# Variants of a minibinder against the UPF0102 protein GCM10011489_18030

The binder covers a surface formed by a strand near the target's C-terminus, the tail that follows it and the face of a neighboring helix. Arginines are plentiful here, interspersed with aromatic and aliphatic side chains. The target is the UPF0102 protein GCM10011489_18030 from Actinomycetes, and the binder is a 93-residue miniprotein.

Target sequence: MSRAELGRWGEDVAAEYLGSLGWVILERNWCAVRSVAGVAGELDIIAVDGETLVVVEVKTRAGGLYDDPAEAVTRAKLAKMRSLTRAWLSGSERYWPTVRFDVVSVHRDDIDDRRIRHLRGVF

Starting binder sequence: SLAAAMKKLGRLIKKALKELAKELGLKLDEDPNATAEVEIKISPSEGGATVTVSRLPYVEVENEDGKMEKVPVPNKDKSKTPTTTVTVTADNQ

Computed backbone of the complex, before any changes:
Amino acid sequence: MSRAELGRWGEDVAAEYLGSLGWVILERNWCAVRSVAGVAGELDIIAVDGETLVVVEVKTRAGGLYDDPAEAVTRAKLAKMRSLTRAWLSGSERYWPTVRFDVVSVHRDDIDDRRIRHLRGVF
Amino acid sequence: SLAAAMKKLGRLIKKALKELAKELGLKLDEDPNATAEVEIKISPSEGGATVTVSRLPYVEVENEDGKMEKVPVPNKDKSKTPTTTVTVTADNQ
Repeated sequence: MSRAELGRWGEDVAAEYLGSLGWVILERNWCAVRSVAGVAGELDIIAVDGETLVVVEVKTRAGGLYDDPAEAVTRAKLAKMRSLTRAWLSGSERYWPTVRFDVVSVHRDDIDDRRIRHLRGVF
Repeated sequence: SLAAAMKKLGRLIKKALKELAKELGLKLDEDPNATAEVEIKISPSEGGATVTVSRLPYVEVENEDGKMEKVPVPNKDKSKTPTTTVTVTADNQ
């Protein structure tokens, strides 16, 4: 399985998990290539939890025994996510009073067992 | 399928998350910026999930504007982080 195939699988699992919590998925892999804020990049998942807009970074891994999603979130990455989110919001017709950033880490096991680690409210 | 199994478990996982958050003093529904780490292990063969909730540690640092900002940090000593675990069994109970 290629890294691209693993990444797509992990995003599918994350989206299904978030949907099972009653969240509404608004965007997947939203690209801001022509960012007005001077930022290029993409947001993995943009979703709604009640009235809160939640921007979700998805991390996917296979075979490893440990992965700390909090260690993977740097200040530079968070700043980039905030800039991309502002770009997305500028095009939104709906007002979002609350915005949150989460990380979802999905681990693929050889036997169909799944481990999902959801970090709520990372900056 | 996994999608069907996850939909059956979704309501129970949501309830478990709320109960675990209360036990840990996390106001996840009332404070959209409340921080937590949730680990979910799903076993389709048993028709259930194990849900673990803990506080996500953070430190306060001064940003470029001179204001204090909360930054999540790796918890190198997880034995000192409050953690609660529950097993949720879908439809079997």

Nothing here was measured at the bench: all structures and effects on binding are computational predictions. Each variant carries one change to the binder and is compared with the parent sequence, meaning the best design up to that point.

## The first helix, the first strand and the loop between them

The change p.Pro32Ala gives a large predicted loss of affinity. In the parent sequence, Pro32 lies in the loop leading into the binder's first strand and rests against target Thr98. With alanine, the binder cannot be placed reliably on the target. Proline restricts the backbone, so its ring may shape this loop as well as supply a contact.

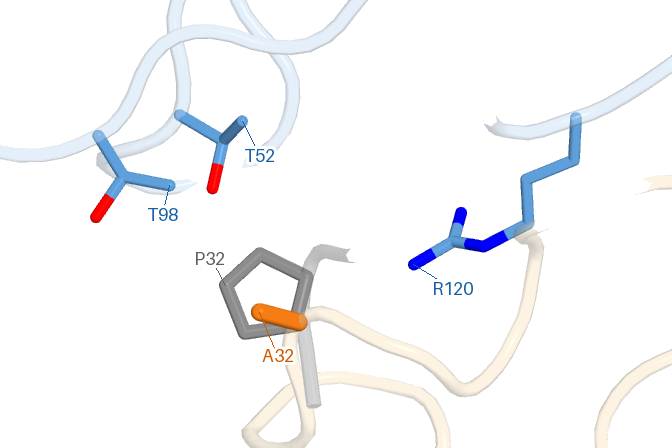
The p.Pro32Ala variant laid onto the parent's pose, with the old side chain in gray, the new one in orange and target Thr52, Thr98 and Arg120 in blue. These views use one predicted model apiece and draw its polar contacts as dashes; a bond that most other predictions lack is treated as absent in the text.

In the first strand, p.Ala36Arg is disfavored by the calculation. The new arginine keeps alanine's main-chain hydrogen bond to target Arg120, lies against that residue and adds a hydrogen bond to its backbone. However, the binder moves, forming salt bridges elsewhere while its Met6, Pro32 and Thr35 separate from target Tyr17, Thr98 and Gly121, respectively. Those losses appear to outweigh the added polar contacts.

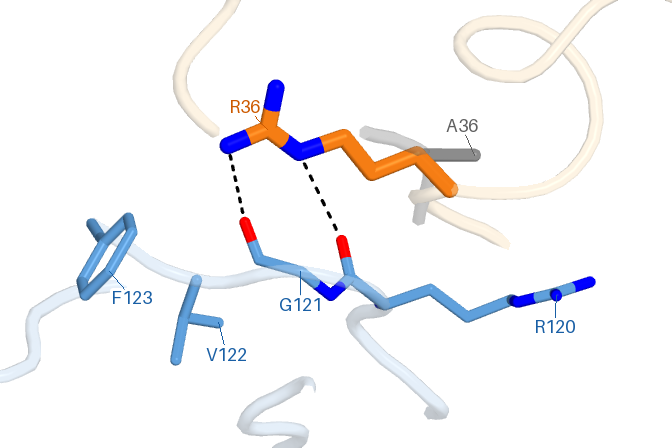
The p.Ala36Arg change beside target Arg120, Gly121, Val122 and Phe123.

Predicted affinity is much lower with p.Met6Gly. Methionine extends from the binder's first helix to target Tyr17, whereas the glycine variant yields no dependable model of the complex. Glycine removes the hydrophobic side chain and tends to destabilize helices, and either effect could contribute.

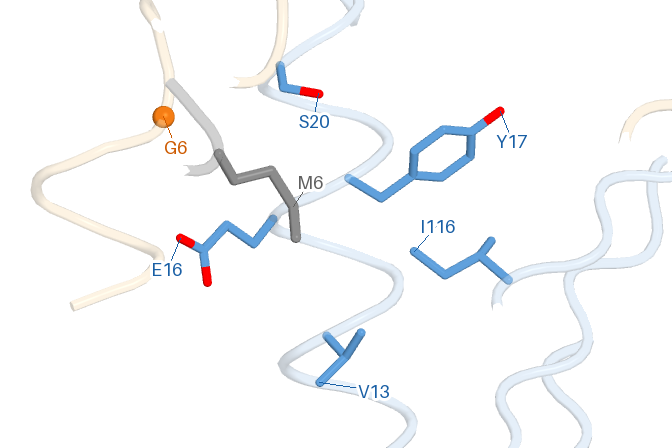
The p.Met6Gly change with target Val13, Glu16, Tyr17, Ser20 and Ile116.

The loop variant p.Asn33Leu is a poorer predicted binder. Binder Asn33 has no persistent target contact, yet leucine leaves the docking uncertain. No lost contact explains the result, although this loop position may prefer a polar side chain.

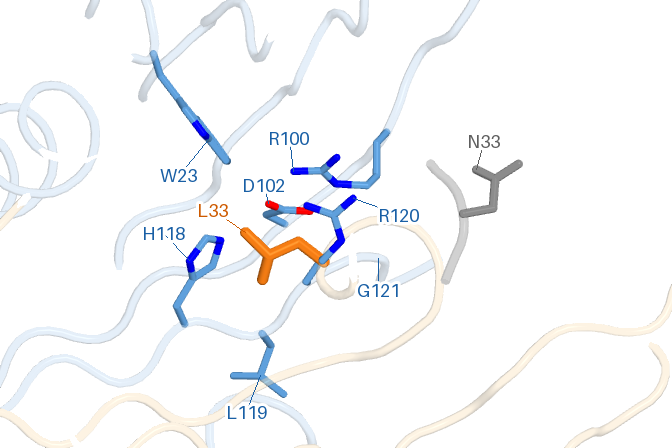
The p.Asn33Leu variant overlaid on the parent's pose, near target Arg100, Asp102, Arg120 and Gly121.

Two residues along, p.Thr35Gly is computed to be strongly unfavorable. Binder Thr35 sits against target Gly121, and with glycine in its place no well-defined complex emerges. Besides removing that contact surface, glycine probably loosens the loop just where it enters the strand.

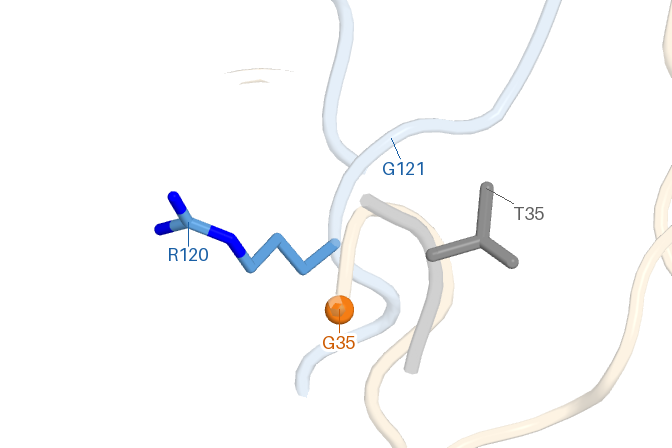
The p.Thr35Gly variant overlaid on the parent's pose, with target Arg120 and Gly121.

With p.Pro32Glu, predicted affinity is far lower. The binder proline that meets target Thr98 gives way to a flexible, charged residue, and the binding mode becomes uncertain. Since alanine and glutamate fare alike despite their different chemistry, loss of the ring is the likeliest shared cause.

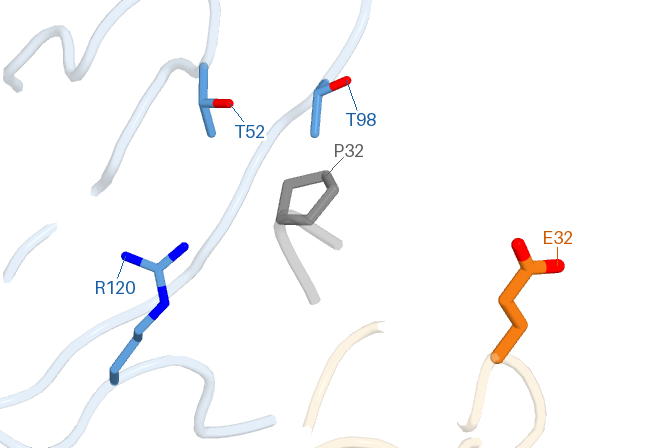
The p.Pro32Glu variant superimposed on the parent's pose, with target Thr52, Thr98 and Arg120.

The calculation strongly disfavors p.Lys14Leu, in the first helix. Binder Lys14 only grazes target Leu21. Leucine might seem a natural partner for that nonpolar residue, but the variant has no reliable placement, and so slight an original contact does not explain the effect. The starting design remains the parent sequence.

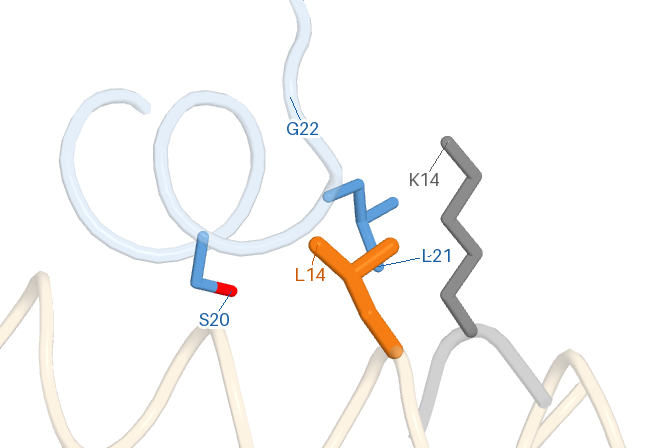
The p.Lys14Leu variant superimposed on the parent's pose, beside target Ser20, Leu21 and Gly22.

In the first strand, p.Ile40Val brings a large predicted gain. Isoleucine contacts target Tyr17 and shares a backbone hydrogen bond with target Ile116. Valine keeps the hydrogen bond but gives up the tyrosine contact, while binder Pro32 gains a contact with target Thr52 and a hydrogen bond from its backbone to target Arg100. Valine retains the β-branching that suits a strand and is one carbon smaller, which may let the wider interface settle more closely. The change is carried forward.

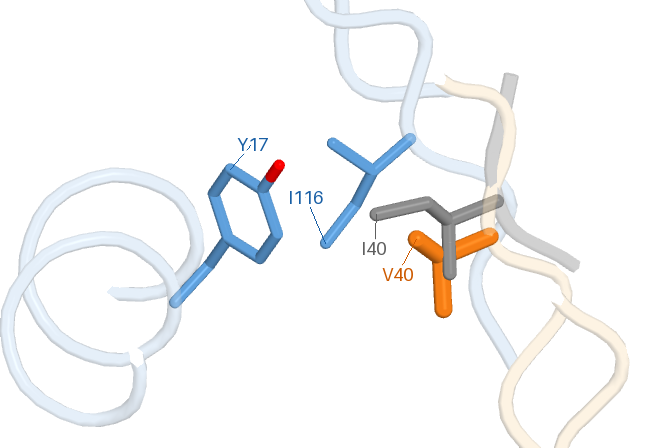
The p.Ile40Val change next to target Tyr17 and Ile116.

## The fourth strand and the adjoining loop

Predicted affinity is higher with p.Lys76Pro, in the loop after the binder's fourth strand. Lysine forms a salt bridge with target Glu71, whereas proline has no lasting target contact. Binder Pro44 also loses touch with target Asp112. In exchange, binder Lys70 gains a main-chain hydrogen bond with target Phe123, and binder Pro72 meets target Ala70. A stiffer loop may help align the fourth strand with the target's tail. The parent sequence now carries both p.Ile40Val and p.Lys76Pro.

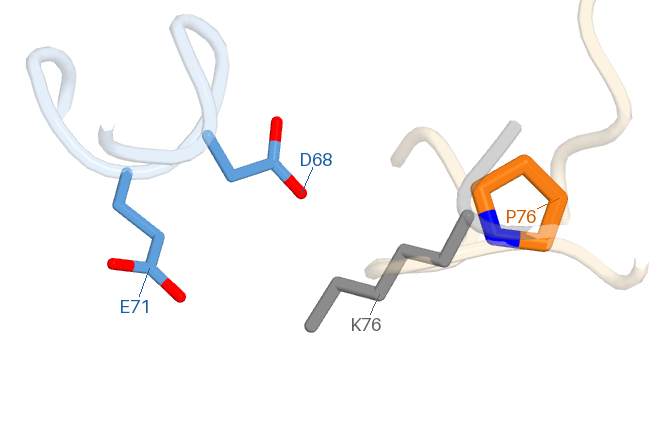
The p.Lys76Pro change with target Asp68 and Glu71.

Within the fourth strand, p.Lys70Ser causes a large predicted loss. Lysine lies against target Phe123 and pairs with its backbone, and serine does neither. The salt bridge from binder Glu69 to target Arg82 also disappears, as does the contact of binder Pro72 with target Val122, and new contacts elsewhere do not compensate. Lysine's long aliphatic stem plausibly offers the aromatic ring a surface that serine cannot.

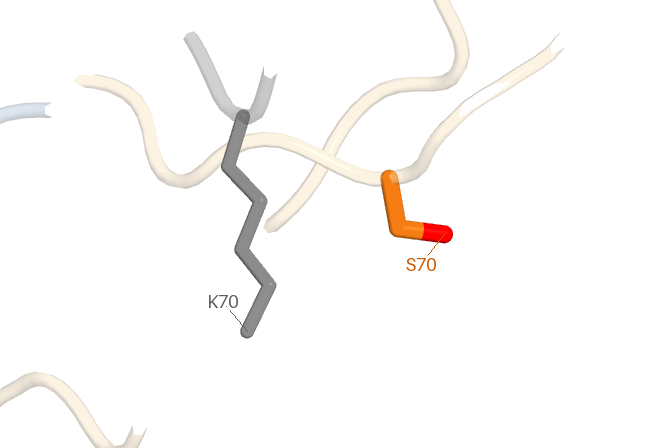
The p.Lys70Ser change, with the parent binder laid onto the new pose and no target residue near enough to be drawn.

## The paired strands and the loop beside target Arg120

The variant p.Val40Ala is a much poorer predicted binder. The backbone hydrogen bond to target Ile116 survives, and binder Ile13 now reaches target Tyr17 and Leu21, but binder Leu28 releases target Arg120 and binder Leu2 leaves target Val13. The series at position 40 suggests a narrow size preference: isoleucine seems too bulky, while alanine may provide too little volume and too little support for the strand.

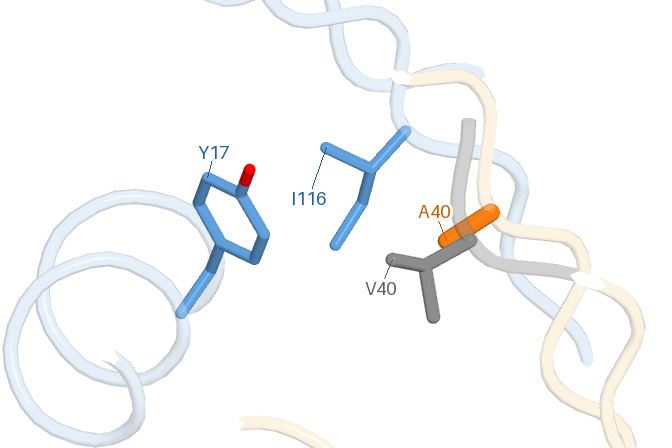
The p.Val40Ala change next to target Tyr17 and Ile116.

Earlier in the same strand, p.Glu37Asp is strongly disfavored by the calculation. Binder Glu37 forms a salt bridge with target Arg117 and leans on target Leu119. With aspartate, the arrangement of the two proteins is unresolved. The charge is the same, so shorter reach or aspartate's weaker preference for strands is the more likely cause.

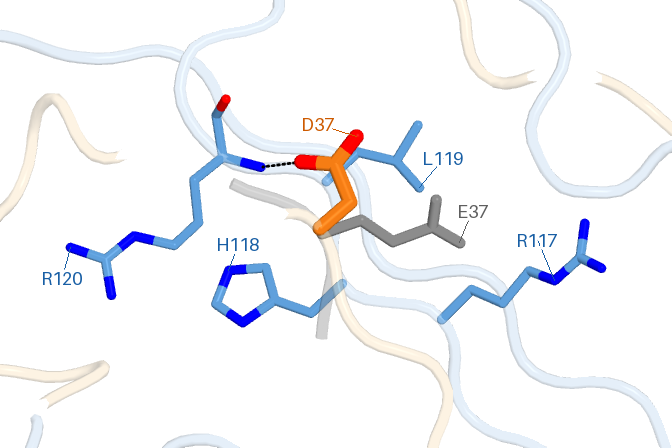
The p.Glu37Asp change opposite target Arg117, His118, Leu119 and Arg120.

A large predicted loss follows from p.Leu28Ala. This binder loop residue holds target Arg120 through both a backbone hydrogen bond and a side-chain contact, and the alanine variant gives no trustworthy complex. Alanine could in principle make the same hydrogen bond, which suggests that leucine's nonpolar bulk is what matters.

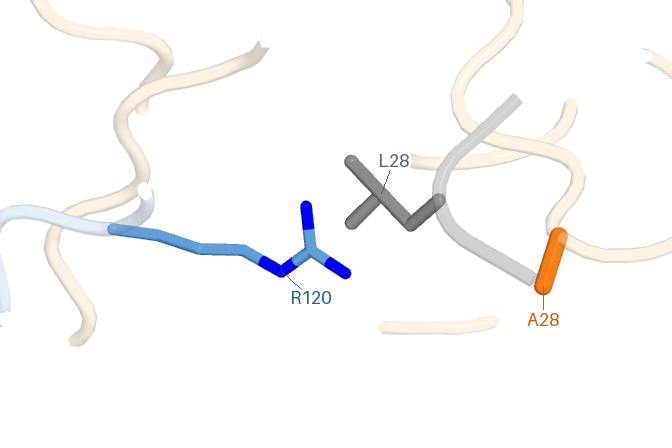
The p.Leu28Ala variant overlaid on the parent's pose, beside target Arg120.

Predicted affinity is essentially unchanged by p.Asn33Lys. In the current parent sequence, Asn33 only brushes the target around Thr98 to Arg100, Arg120 and Gly121, while lysine makes a definite contact with target Thr98. Tolerance of lysine but not leucine fits a preference for polar residues, though the two were tried in different parents. Asparagine is retained.

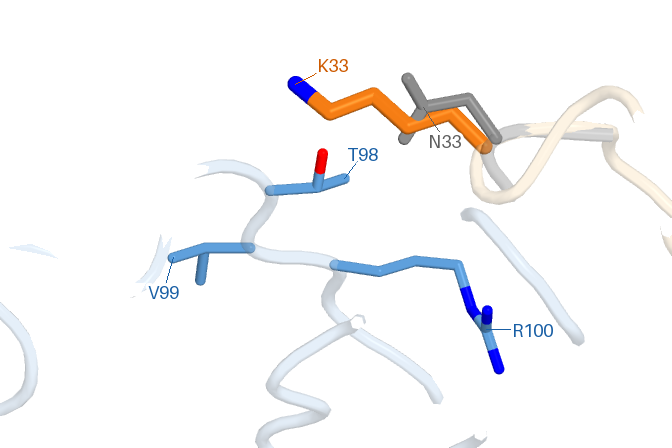
The p.Asn33Lys change with target Thr98, Val99 and Arg100.

In the first strand, p.Glu39Trp is computed to be highly unfavorable. Binder Glu39 has only glancing contact with target Arg115, Ile116 and Arg117, and with tryptophan no clear binding mode is found. A bulky, neutral ring may crowd the paired strands, and it removes a negative charge near two arginines.

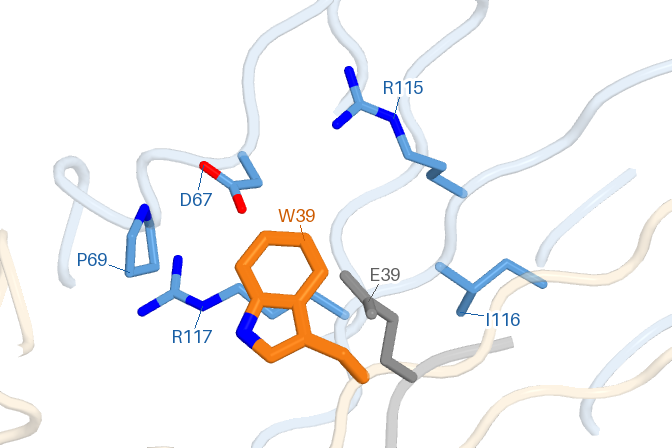
The p.Glu39Trp change among target Asp67, Pro69, Arg115, Ile116 and Arg117.

At the same position, p.Glu39Asp is about neutral in the calculation. Where glutamate makes only marginal contact, aspartate meets target Arg115 in a salt bridge, and binder Lys41 no longer lies close to that arginine's like charge. These apparent advantages bring no net predicted gain. Either acidic residue seems acceptable, and the parent sequence keeps glutamate.

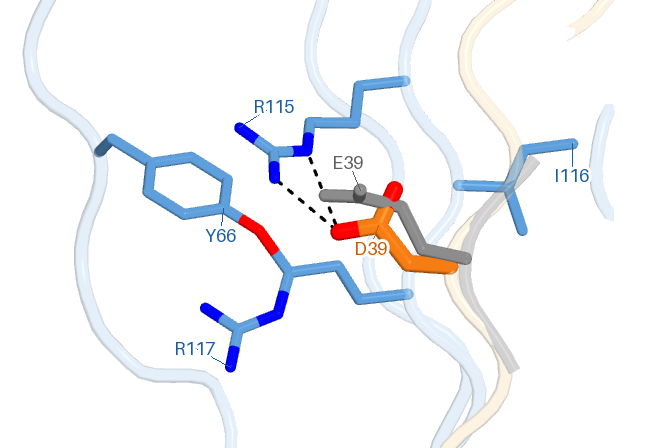
The p.Glu39Asp change with target Tyr66, Arg115, Ile116 and Arg117.

Further along the strand, p.Lys41Trp gives much lower predicted affinity. Binder Lys41 touches target Asp113 and Arg115, forming a salt bridge with the aspartate despite the arginine's nearby positive charge. Tryptophan touches both but cannot form the bridge. Binder Ile42 gains a contact with target Arg114, while binder Leu2 loses target Val13. The attraction to the aspartate appears to be worth more than relief from the repulsion.

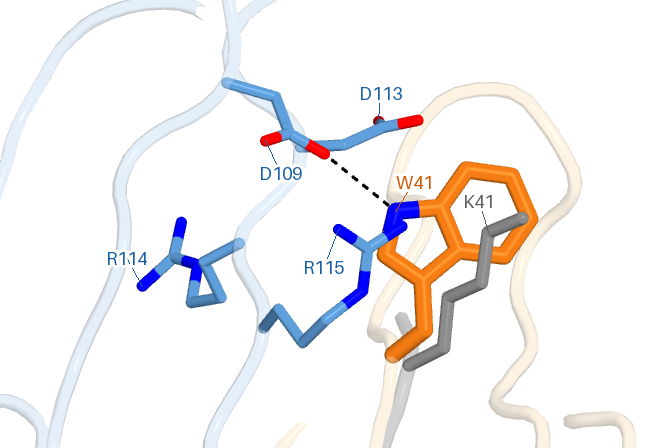
The p.Lys41Trp change beside target Asp109, Asp113, Arg114 and Arg115.

The change p.Lys41Pro produces a large predicted loss. Proline gives up lysine's contacts with target Asp113 and Arg115, including the salt bridge, and only skims target Arg114. The binder settles differently, making some new contacts but pulling its Leu2 and Met6 away from the target helix. Proline also lacks an amide hydrogen and probably distorts the strand.

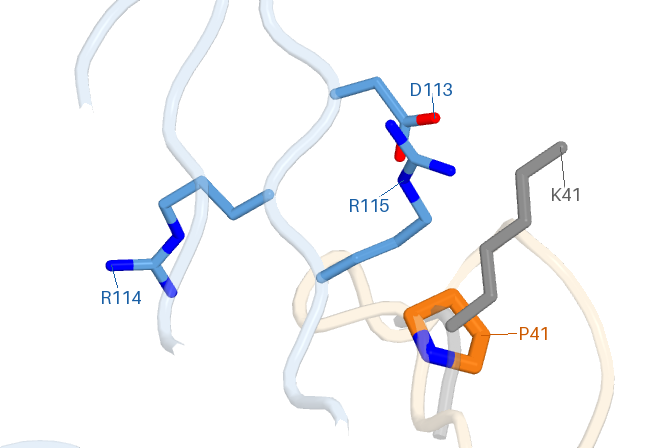
The p.Lys41Pro change beside target Asp113, Arg114 and Arg115.

## The interface as a whole

The best design overall combines p.Ile40Val and p.Lys76Pro. Its predicted affinity is much higher than that of the starting design, and its interface is modelled with confidence.

Final binder sequence: SLAAAMKKLGRLIKKALKELAKELGLKLDEDPNATAEVEVKISPSEGGATVTVSRLPYVEVENEDGKMEKVPVPNPDKSKTPTTTVTVTADNQ

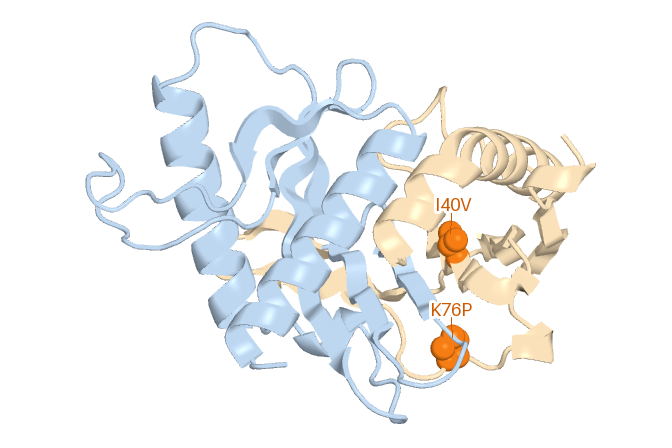
The whole final complex, with the target in pale blue, the binder in pale orange and the side chains from p.Ile40Val and p.Lys76Pro as orange spheres.

The predictions favor a binder built around strand pairing, with the backbones of binder Ala36, Val38, Val40 and Ile42 bonded to target Arg120, His118, Ile116 and Arg114, respectively. Along this binder strand they prefer a small residue at 36, glutamate's full reach at 37, an acidic residue at 39, valine's intermediate size at 40 and lysine at 41 to pair with target Asp113.

Three flanking regions of the binder support the pairing. In the first helix, the calculation favors hydrophobic Met6 against target Tyr17, and lysine over leucine at 14. In the loop before the first strand, it favors Leu28 against target Arg120, a rigid Pro32, a polar residue at 33 and Thr35 against target Gly121. At the target's tail, it favors the long side chain of binder Lys70 on target Phe123, with proline at binder position 76.

The predictions argue against glycine at contact positions, bulky substitutions or proline in the paired strand, and shortening the side chains at binder positions 28, 37 and 70. They also caution against judging a change by its local contacts alone, since a residue can add a salt bridge with no predicted benefit, or give one up while the modelled interface as a whole improves.